User: The target is a Rieske (2Fe-2S) protein from a Planctomycetota bacterium.

Target sequence: MSSELQPDTESGTRWTPLVPLADLPTDGEGRTVELNGFRLAVFHLDGEVRVVDDECPHAGASLGAGICVSGEVTCPWHGWHFRLSDGENTDGLPERVAVYAARVSAEGIVEAVLG

Starting antibody Fv (chains H: and L:, each numbered sequentially; target residues take no prefix): VH: EVQLVESGGGLVQPGGSLRLSCAASGYTFGDYDMNWVRQAPGKGLEWVGMIQTDVDFARYNQKFKDRFTISVDKSKNTLYLQMNSLRAEDTAVYYCARSDLFGTGPSLDYWGQGTLVTVSS VL: DIQMTQSPSSLSASVGDRVTITCRASKTVRSYLAWYQQKPGKAPKLLIYSASSLQSGVPSRFSGSGSGTDFTLTISSLQPEDFATYYCQQNILLPRTFGQGTKVEIK

Predicted starting complex, target first:
Amino acid sequence: MSSELQPDTESGTRWTPLVPLADLPTDGEGRTVELNGFRLAVFHLDGEVRVVDDECPHAGASLGAGICVSGEVTCPWHGWHFRLSDGENTDGLPERVAVYAARVSAEGIVEAVLG
Amino acid sequence: EVQLVESGGGLVQPGGSLRLSCAASGYTFGDYDMNWVRQAPGKGLEWVGMIQTDVDFARYNQKFKDRFTISVDKSKNTLYLQMNSLRAEDTAVYYCARSDLFGTGPSLDYWGQGTLVTVSS
Amino acid sequence: DIQMTQSPSSLSASVGDRVTITCRASKTVRSYLAWYQQKPGKAPKLLIYSASSLQSGVPSRFSGSGSGTDFTLTISSLQPEDFATYYCQQNILLPRTFGQGTKVEIK
Repeated sequence: MSSELQPDTESGTRWTPLVPLADLPTDGEGRTVELNGFRLAVFHLDGEVRVVDDECPHAGASLGAGICVSGEVTCPWHGWHFRLSDGENTDGLPERVAVYAARVSAEGIVEAVLG
Repeated sequence: EVQLVESGGGLVQPGGSLRLSCAASGYTFGDYDMNWVRQAPGKGLEWVGMIQTDVDFARYNQKFKDRFTISVDKSKNTLYLQMNSLRAEDTAVYYCARSDLFGTGPSLDYWGQGTLVTVSS
Repeated sequence: DIQMTQSPSSLSASVGDRVTITCRASKTVRSYLAWYQQKPGKAPKLLIYSASSLQSGVPSRFSGSGSGTDFTLTISSLQPEDFATYYCQQNILLPRTFGQGTKVEIK
């Protein structure tokens, strides 16, 4: 066994289980997950999972209640667009959403680094 | 009571310009978003665009983005639609309508009576 | 853009009839679907927002149902004032888009 270089679990952070992958729609619909004081929007589209803050920074609409198209979530209230890979607003506004590192575990659970 | 009153419609030649107004009353103007919707004679409804009155930020149906400008004057509780380079297919009744972010959401809960724009030579 | 297709384009009905109008979206709109009523020469009026929520002041004979791509407006017992054209509208994405309308006429 390659003993023995393990990936560093950086600075005491850990992967937090959020939701089974099988429970996520693949048509672009998001899902809101609340745990550990976080409210998160989770997306599964085109074989990728993305995890961002659920709260749209303008007026607090739920991004997990929206849909994503071509890697962007549209805020359902005002149609602001955020790129899910980096959280940037793509309408030229300065507001951003936090993006969390995400993976799918061997057990098929979407996990994120929250801390 | 909520009232929205459009004005500024009329006859204009192709290539011309026109500015529509929508005077709002009966509510706190800056707490709601405003929309323009048009309807060609005998046809259905078409969303032109909207403006977020609190941040003065407009969004457009892409087919109009180069010719139409939406703005507000909060001191007059008035929504505007500036239409340039008008074409015959822009002939329509233009409605202003509001959306209540914390009530019915992006749905259009109150509409004005509309103002007719006719584009012909 | 999300295309909204209504069926039927028109229908004839009598007072007291149950009327059903459908609206289909080309992509999921979840529950971001509104219904409007428009009478000749008048502005549209909001009936239903969020697929199934009744706007204040709208009679309870109107109801909306559905989610995702398939939606229905029902008038349980048609009244004389209900003869109008009805439009659905998706409002999950920009541009907001309307169905082509359904005209409900006196039989």

Expert: All structures and binding effects here are computed predictions, not laboratory measurements.

User: The first candidate is H:Q52L/H:V55Y. In CDR-H2, H:Gln52 packs against His78 and Trp80 and hydrogen-bonds to Trp80, while H:Val55 grazes His58. What happens?

Expert: It scores below the starting design, which remains the incumbent. Both new residues touch His58 and Trp80, and the tyrosine bonds to Glu95. However, leucine cannot hydrogen-bond to Trp80, and H:Leu101 leaves Trp77, which may outweigh those gains.

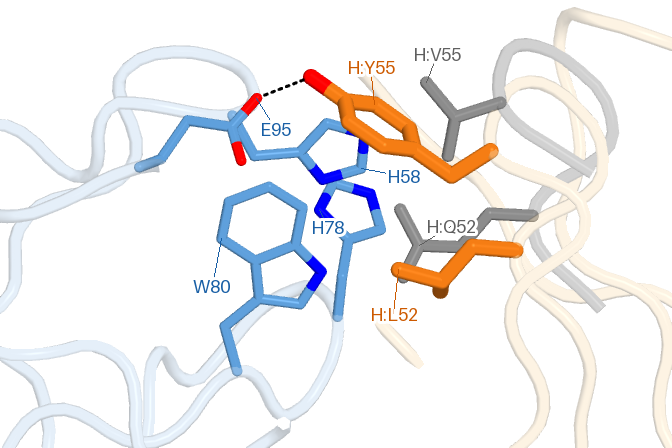
H:Q52L/H:V55Y with His58, His78, Trp80 and Glu95; old side chains are gray, new ones orange and target residues blue. Dashes in these pictures mark polar contacts in a single prediction; the discussion ignores those that don't recur across predictions.

User: What about H:Q52L/L:T28E? In CDR-L1, L:Thr28 rests against Glu29 and hydrogen-bonds to it.

Expert: Predicted affinity decreases sharply, and no reliable pose emerges. The same leucine still allowed a pose before, so suspicion falls on placing a negative charge beside Glu29.

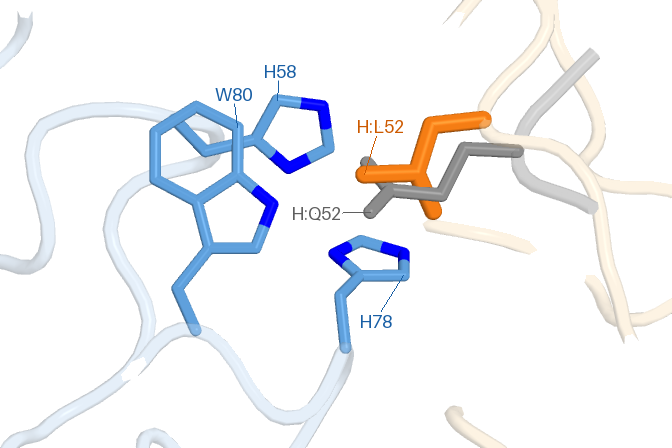
H:Q52L with His58, His78 and Trp80.

User: Next is H:R59K/H:F102Y. H:Arg59 bonds to His81 and the His78 and Gly79 backbone, and forms a salt bridge with Asp91. In CDR-H3, H:Phe102 lies against Trp77.

Expert: It ranks level with the incumbent, which stays. Lysine keeps only the salt bridge, and tyrosine still meets Trp77. The charge at H:59 may matter more than the extra hydrogen bonds.

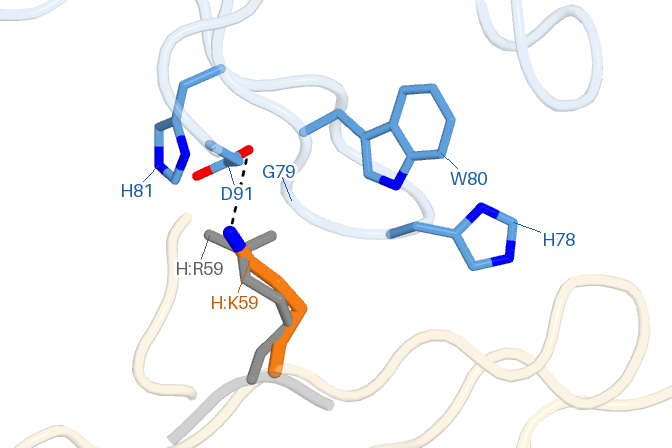
H:R59K with His78, Gly79, Trp80, His81 and Asp91.

User: And H:D54Q/L:T28R? H:Asp54 hydrogen-bonds to His58, and L:Thr28 to Glu29.

Expert: This comes out behind in the prediction. Arginine forms salt bridges with Asp27 and Glu29, but the new glutamine has no stable contact, and H:Gln52 loses its Trp80 bond. Weaker bonding in CDR-H2 may cost more than the charge pairing returns.

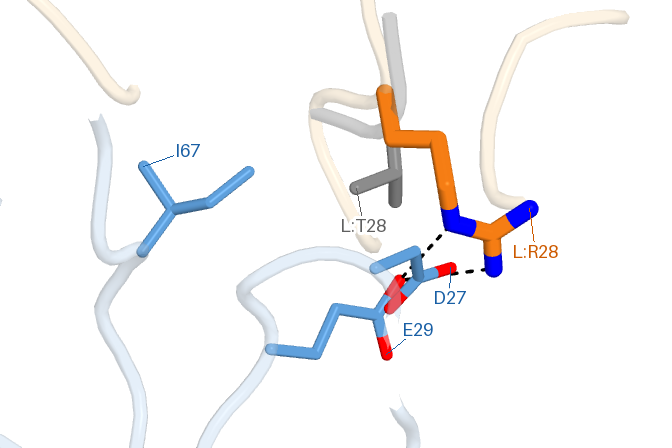
L:T28R with Asp27, Glu29 and Ile67.

User: How does H:L101Q/L:R30L fare? H:Leu101 contacts Trp77 and His78. L:Arg30 lies along Glu29, Ala65 and Ile67, bonding to the backbone of Gly30, Gly64, Ala65 and Gly66.

Expert: It scores far below the incumbent, with no dependable pose. A leucine side chain cannot donate any of arginine's hydrogen bonds, a likely cause, though the glutamine may contribute.

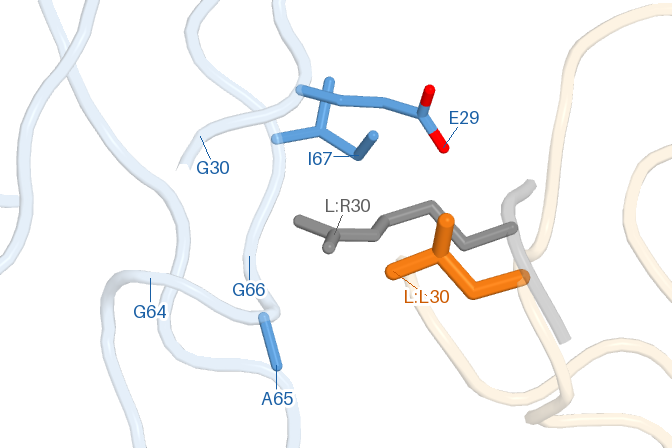
L:R30L with Glu29, Gly30, Gly64, Ala65, Gly66 and Ile67.

User: Consider H:F102W/L:K27L. H:Phe102 touches Trp77, and L:Lys27 touches Val69.

Expert: Predicted affinity is essentially unchanged, and the incumbent stays. Tryptophan keeps the Trp77 contact, while leucine only brushes Ile67 and Val69. H:102 seems to accept different aromatic rings, and the lysine appears dispensable.

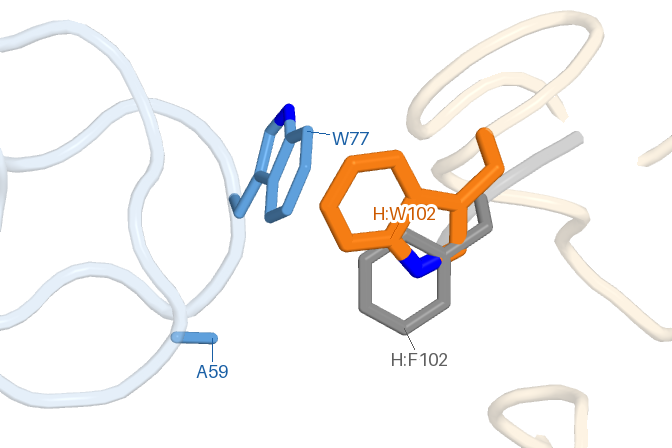
H:F102W with Ala59 and Trp77.

User: What of H:M50Y/H:R59T? H:Met50 hardly reaches His78, while H:Arg59 has its hydrogen bonds and the Asp91 salt bridge.

Expert: The candidate ranks lower. Tyrosine packs against His78 and bonds to its backbone, but threonine makes no lasting contact and H:Phe102 leaves Trp77. Since lysine was tolerated at H:59, losing a long, positive side chain plausibly hurts.

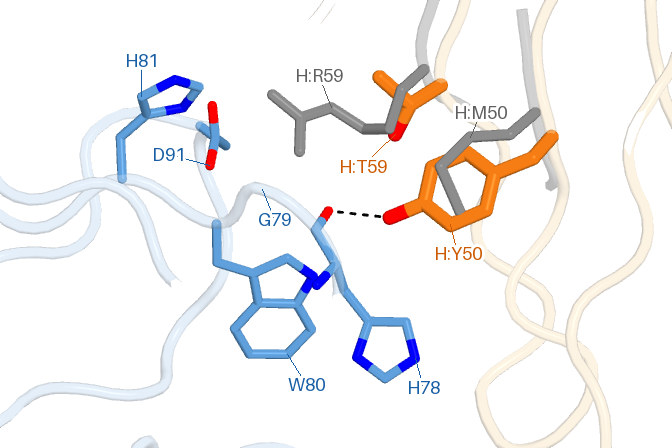
H:M50Y/H:R59T with His78, Gly79, Trp80, His81 and Asp91.

User: Now H:Q52E/L:L94F. H:Gln52 sits against His78 and Trp80, bonding to the latter, and L:Leu94 in CDR-L3 touches Gly79.

Expert: Predicted affinity increases, making this the new incumbent. Glutamate keeps those contacts and adds a hydrogen bond to His58, while phenylalanine reaches His81 as well as Gly79. L:Ile92 gains Pro76, although L:Arg96 loses its bond to the Trp77 backbone. A carboxylate suits two ring NH donors, and an aromatic ring offers more surface, so either edit could be responsible.

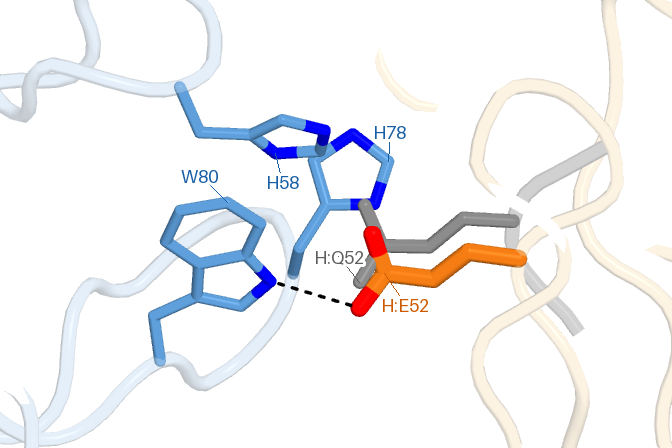
H:Q52E with His58, His78 and Trp80.

User: From there, what does H:T104K/L:R30K do? H:Thr104 has no regular contact. L:Arg30 has its four backbone partners and now a salt bridge with Glu29.

Expert: It falls far behind in the prediction. H:Lys104 finds no partner, and L:Lys30 loses the salt bridge, the Gly30 bond and the Ile67 contact. A single amine probably cannot span the site as arginine's broad guanidinium group does.

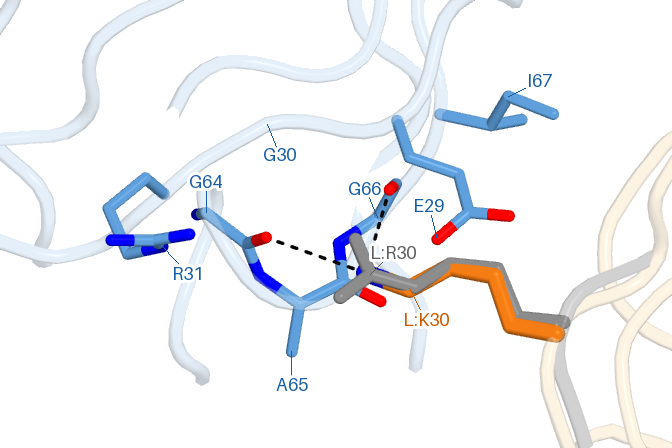
L:R30K with Glu29, Gly30, Arg31, Gly64, Ala65, Gly66 and Ile67.

User: And H:E52L/L:Y32G? H:Glu52 bonds to His58 and Trp80. L:Tyr32 bonds to the Ala65 backbone and leans on Pro76.

Expert: This scores below the incumbent. Leucine packs against His78 and Trp80 but makes neither hydrogen bond, and glycine has no steady contact. Both losses could matter.

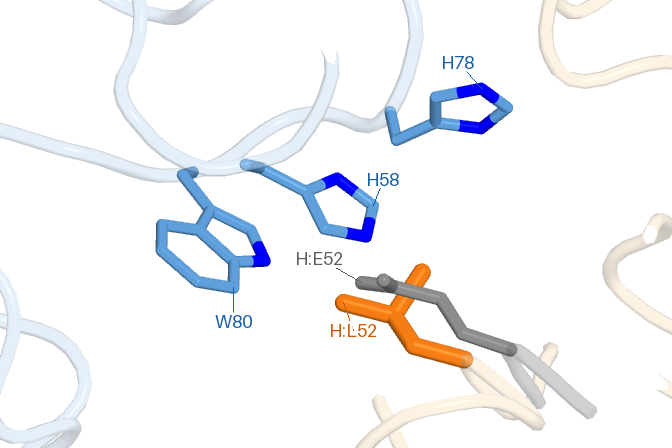
H:E52L with His58, His78 and Trp80.

User: Next comes H:D33H/L:Y32F. In CDR-H1, H:Asp33 hydrogen-bonds to His78, while L:Tyr32 engages Ala65 and Pro76.

Expert: There is a large decrease in predicted affinity. Phenylalanine keeps Pro76 but lacks the hydroxyl to bond with Ala65. Histidine merely packs against His78, and H:Glu52 loses both His58 and His78. The candidate that removed the whole tyrosine side chain suffered less, which suggests crowding by H:His33 contributes.

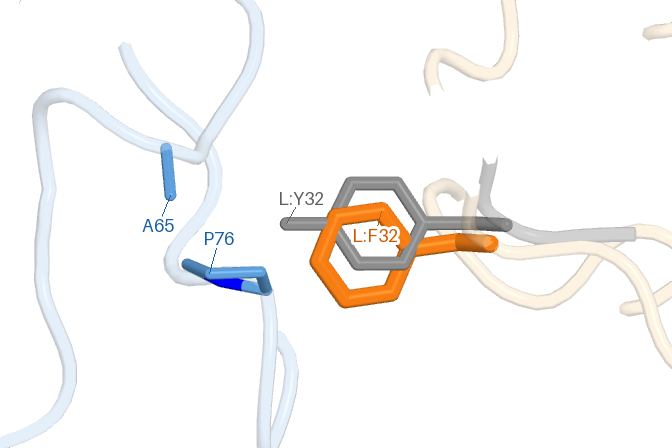
L:Y32F with Ala65 and Pro76.

User: How about H:G103T/L:R30K? H:Gly103 has no consistent contact, and L:Arg30 holds Glu29 and the nearby backbone.

Expert: It ranks much lower. Threonine adds no contact, and lysine keeps only the Gly64 backbone bond, without the salt bridge. Two different pairings now implicate the lysine.

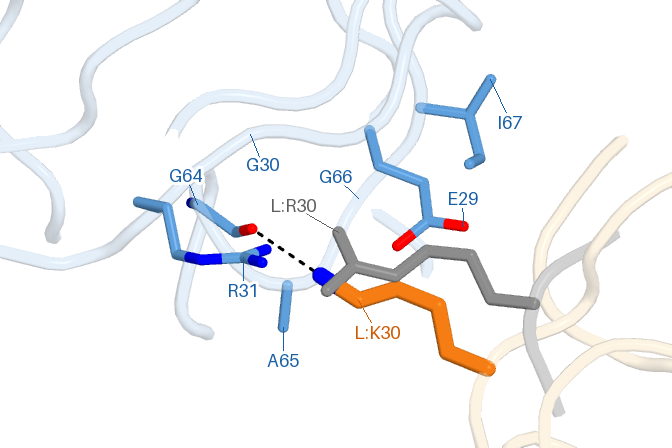
L:R30K with Glu29, Gly30, Arg31, Gly64, Ala65, Gly66 and Ile67.

User: Then H:V55I/H:L101G? H:Val55 skims His58, and H:Leu101 presses against Trp77 and His78.

Expert: It comes out ahead in the prediction and becomes the incumbent. Isoleucine lightly touches Trp80 and Leu93, and glycine only grazes Trp77 and His78. H:Phe102 gains Ala59, while H:Asp33 loses its His78 bond. The contacts do not readily explain the gain, though glycine may let CDR-H3 settle more comfortably.

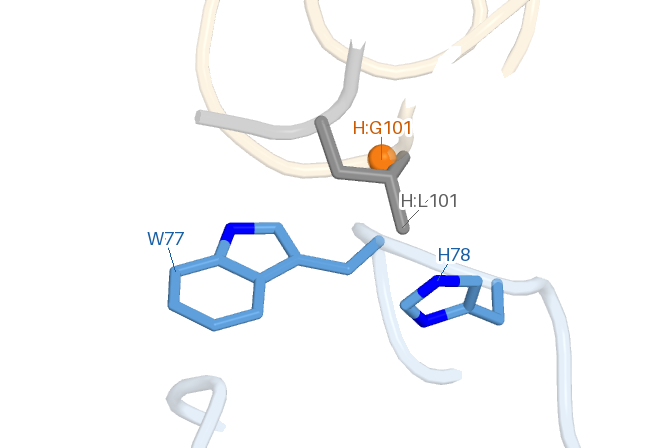
H:L101G with Trp77 and His78.

User: What follows from H:F57Y/L:T28N? H:Phe57 rests on Asp91 and Leu93. L:Thr28 contacts Asp27 and Glu29, bonding to the latter.

Expert: Predicted affinity decreases. Tyrosine adds a bond to the Asp91 backbone, and asparagine bonds to both Asp27 and Glu29 and touches Ile67. But L:Arg30 loses its Gly30 bond, so the new contacts may come at the expense of the arginine's fit.

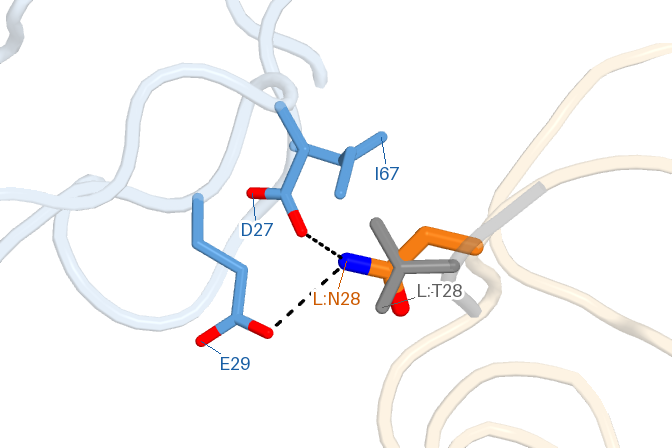
L:T28N with Asp27, Glu29 and Ile67.

User: And H:D33W/H:F57H? H:Asp33 now scarcely meets His78, and H:Phe57 covers Asp91 and Leu93.

Expert: The candidate scores far below the incumbent. Tryptophan packs against His78, histidine retains only Leu93, and H:Phe102 loses Ala59. As with histidine at H:33, a ring may be too bulky there, though reduced packing at H:57 could share the blame.

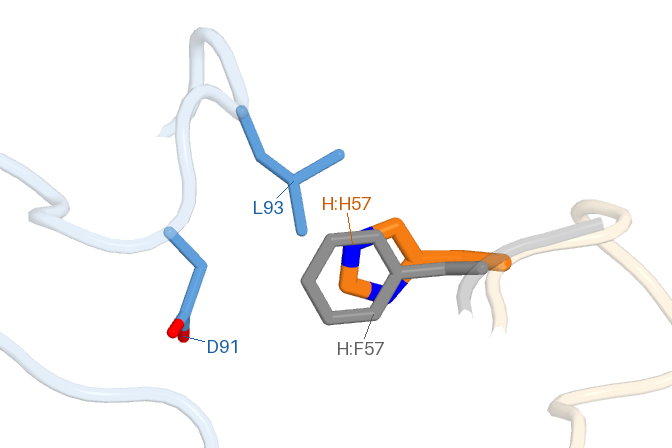
H:F57H with Asp91 and Leu93.

User: What about H:E52D/L:R30K? H:Glu52 bonds to His58 and Trp80 and touches His78. L:Arg30 keeps its network, close to the like-charged Arg31.

Expert: It ranks far lower. The shorter aspartate reaches only His58. Lysine bonds to the Ala65 and Gly66 backbone but loses Gly30, Gly64 and the salt bridge. Both edits preserve charge, so reach and shape appear to matter.

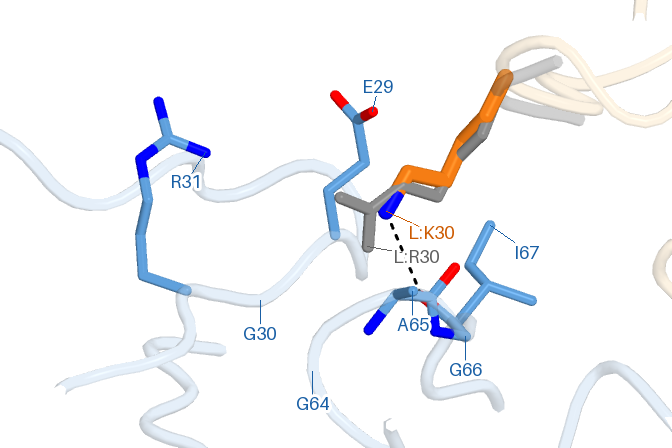
L:R30K with Glu29, Gly30, Arg31, Gly64, Ala65, Gly66 and Ile67.

User: And H:E52D/L:I92F? H:Glu52 bridges His58 and Trp80, and L:Ile92 nestles against Ile67 and Pro76.

Expert: This lands far behind in the prediction, without a trustworthy pose. Aspartate at H:52 allowed a pose before, so phenylalanine may overfill the space at L:92, though the two effects cannot be separated.

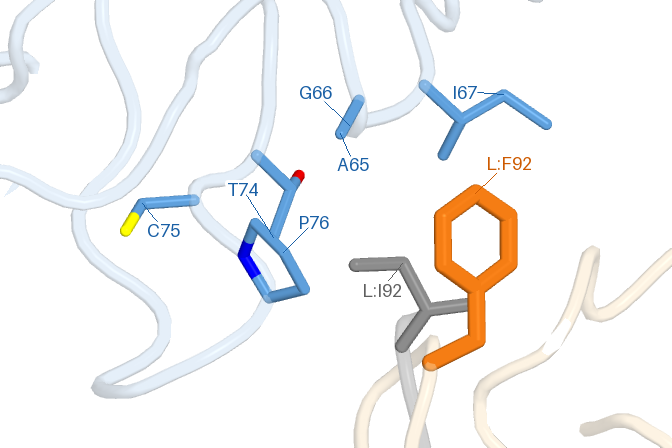
L:I92F with Ala65, Gly66, Ile67, Thr74, Cys75 and Pro76.

User: Which design is best overall?

Expert: The incumbent carrying H:Q52E/H:V55I/H:L101G/L:L94F scores far above the start, with a confidently predicted interface.

Its sequence is: VH: EVQLVESGGGLVQPGGSLRLSCAASGYTFGDYDMNWVRQAPGKGLEWVGMIETDIDFARYNQKFKDRFTISVDKSKNTLYLQMNSLRAEDTAVYYCARSDGFGTGPSLDYWGQGTLVTVSS VL: DIQMTQSPSSLSASVGDRVTITCRASKTVRSYLAWYQQKPGKAPKLLIYSASSLQSGVPSRFSGSGSGTDFTLTISSLQPEDFATYYCQQNILFPRTFGQGTKVEIK

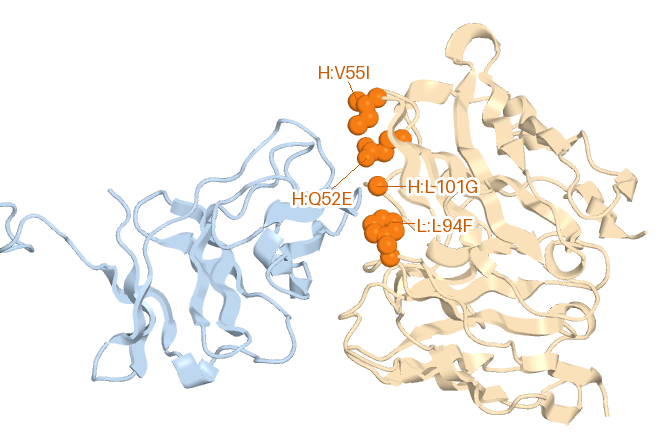
The final complex, with the target pale blue, the binder pale orange and side chains that differ from the start as orange spheres.

User: What does this target want from a binder?

Expert: Every edit was paired with another, so individual preferences are inferences. On the light chain, the predictions most strongly favor arginine at L:30, pairing with Glu29 and bonding to the backbone of Gly30 and Gly64 through Gly66. Around it, they favor threonine at L:28, tyrosine at L:32 for Ala65 and Pro76, isoleucine at L:92 for Ile67 and Pro76, and phenylalanine at L:94 for Gly79 and His81.

On the heavy chain, they favor glutamate at H:52, long enough to bond with both His58 and Trp80, and a long positive side chain at H:59 for Asp91. Phenylalanine suits H:57 against Leu93, and an aromatic ring suits H:102 against Trp77. Glycine at H:101 and isoleucine at H:55 are favored as a pair.

The predictions argue against lysine or leucine at L:30, leucine or aspartate at H:52, a negative charge at L:28, and bulky rings at H:33 or L:92. They also disfavor new contacts that come at the cost of the hydrogen bonds made by L:30 and H:52.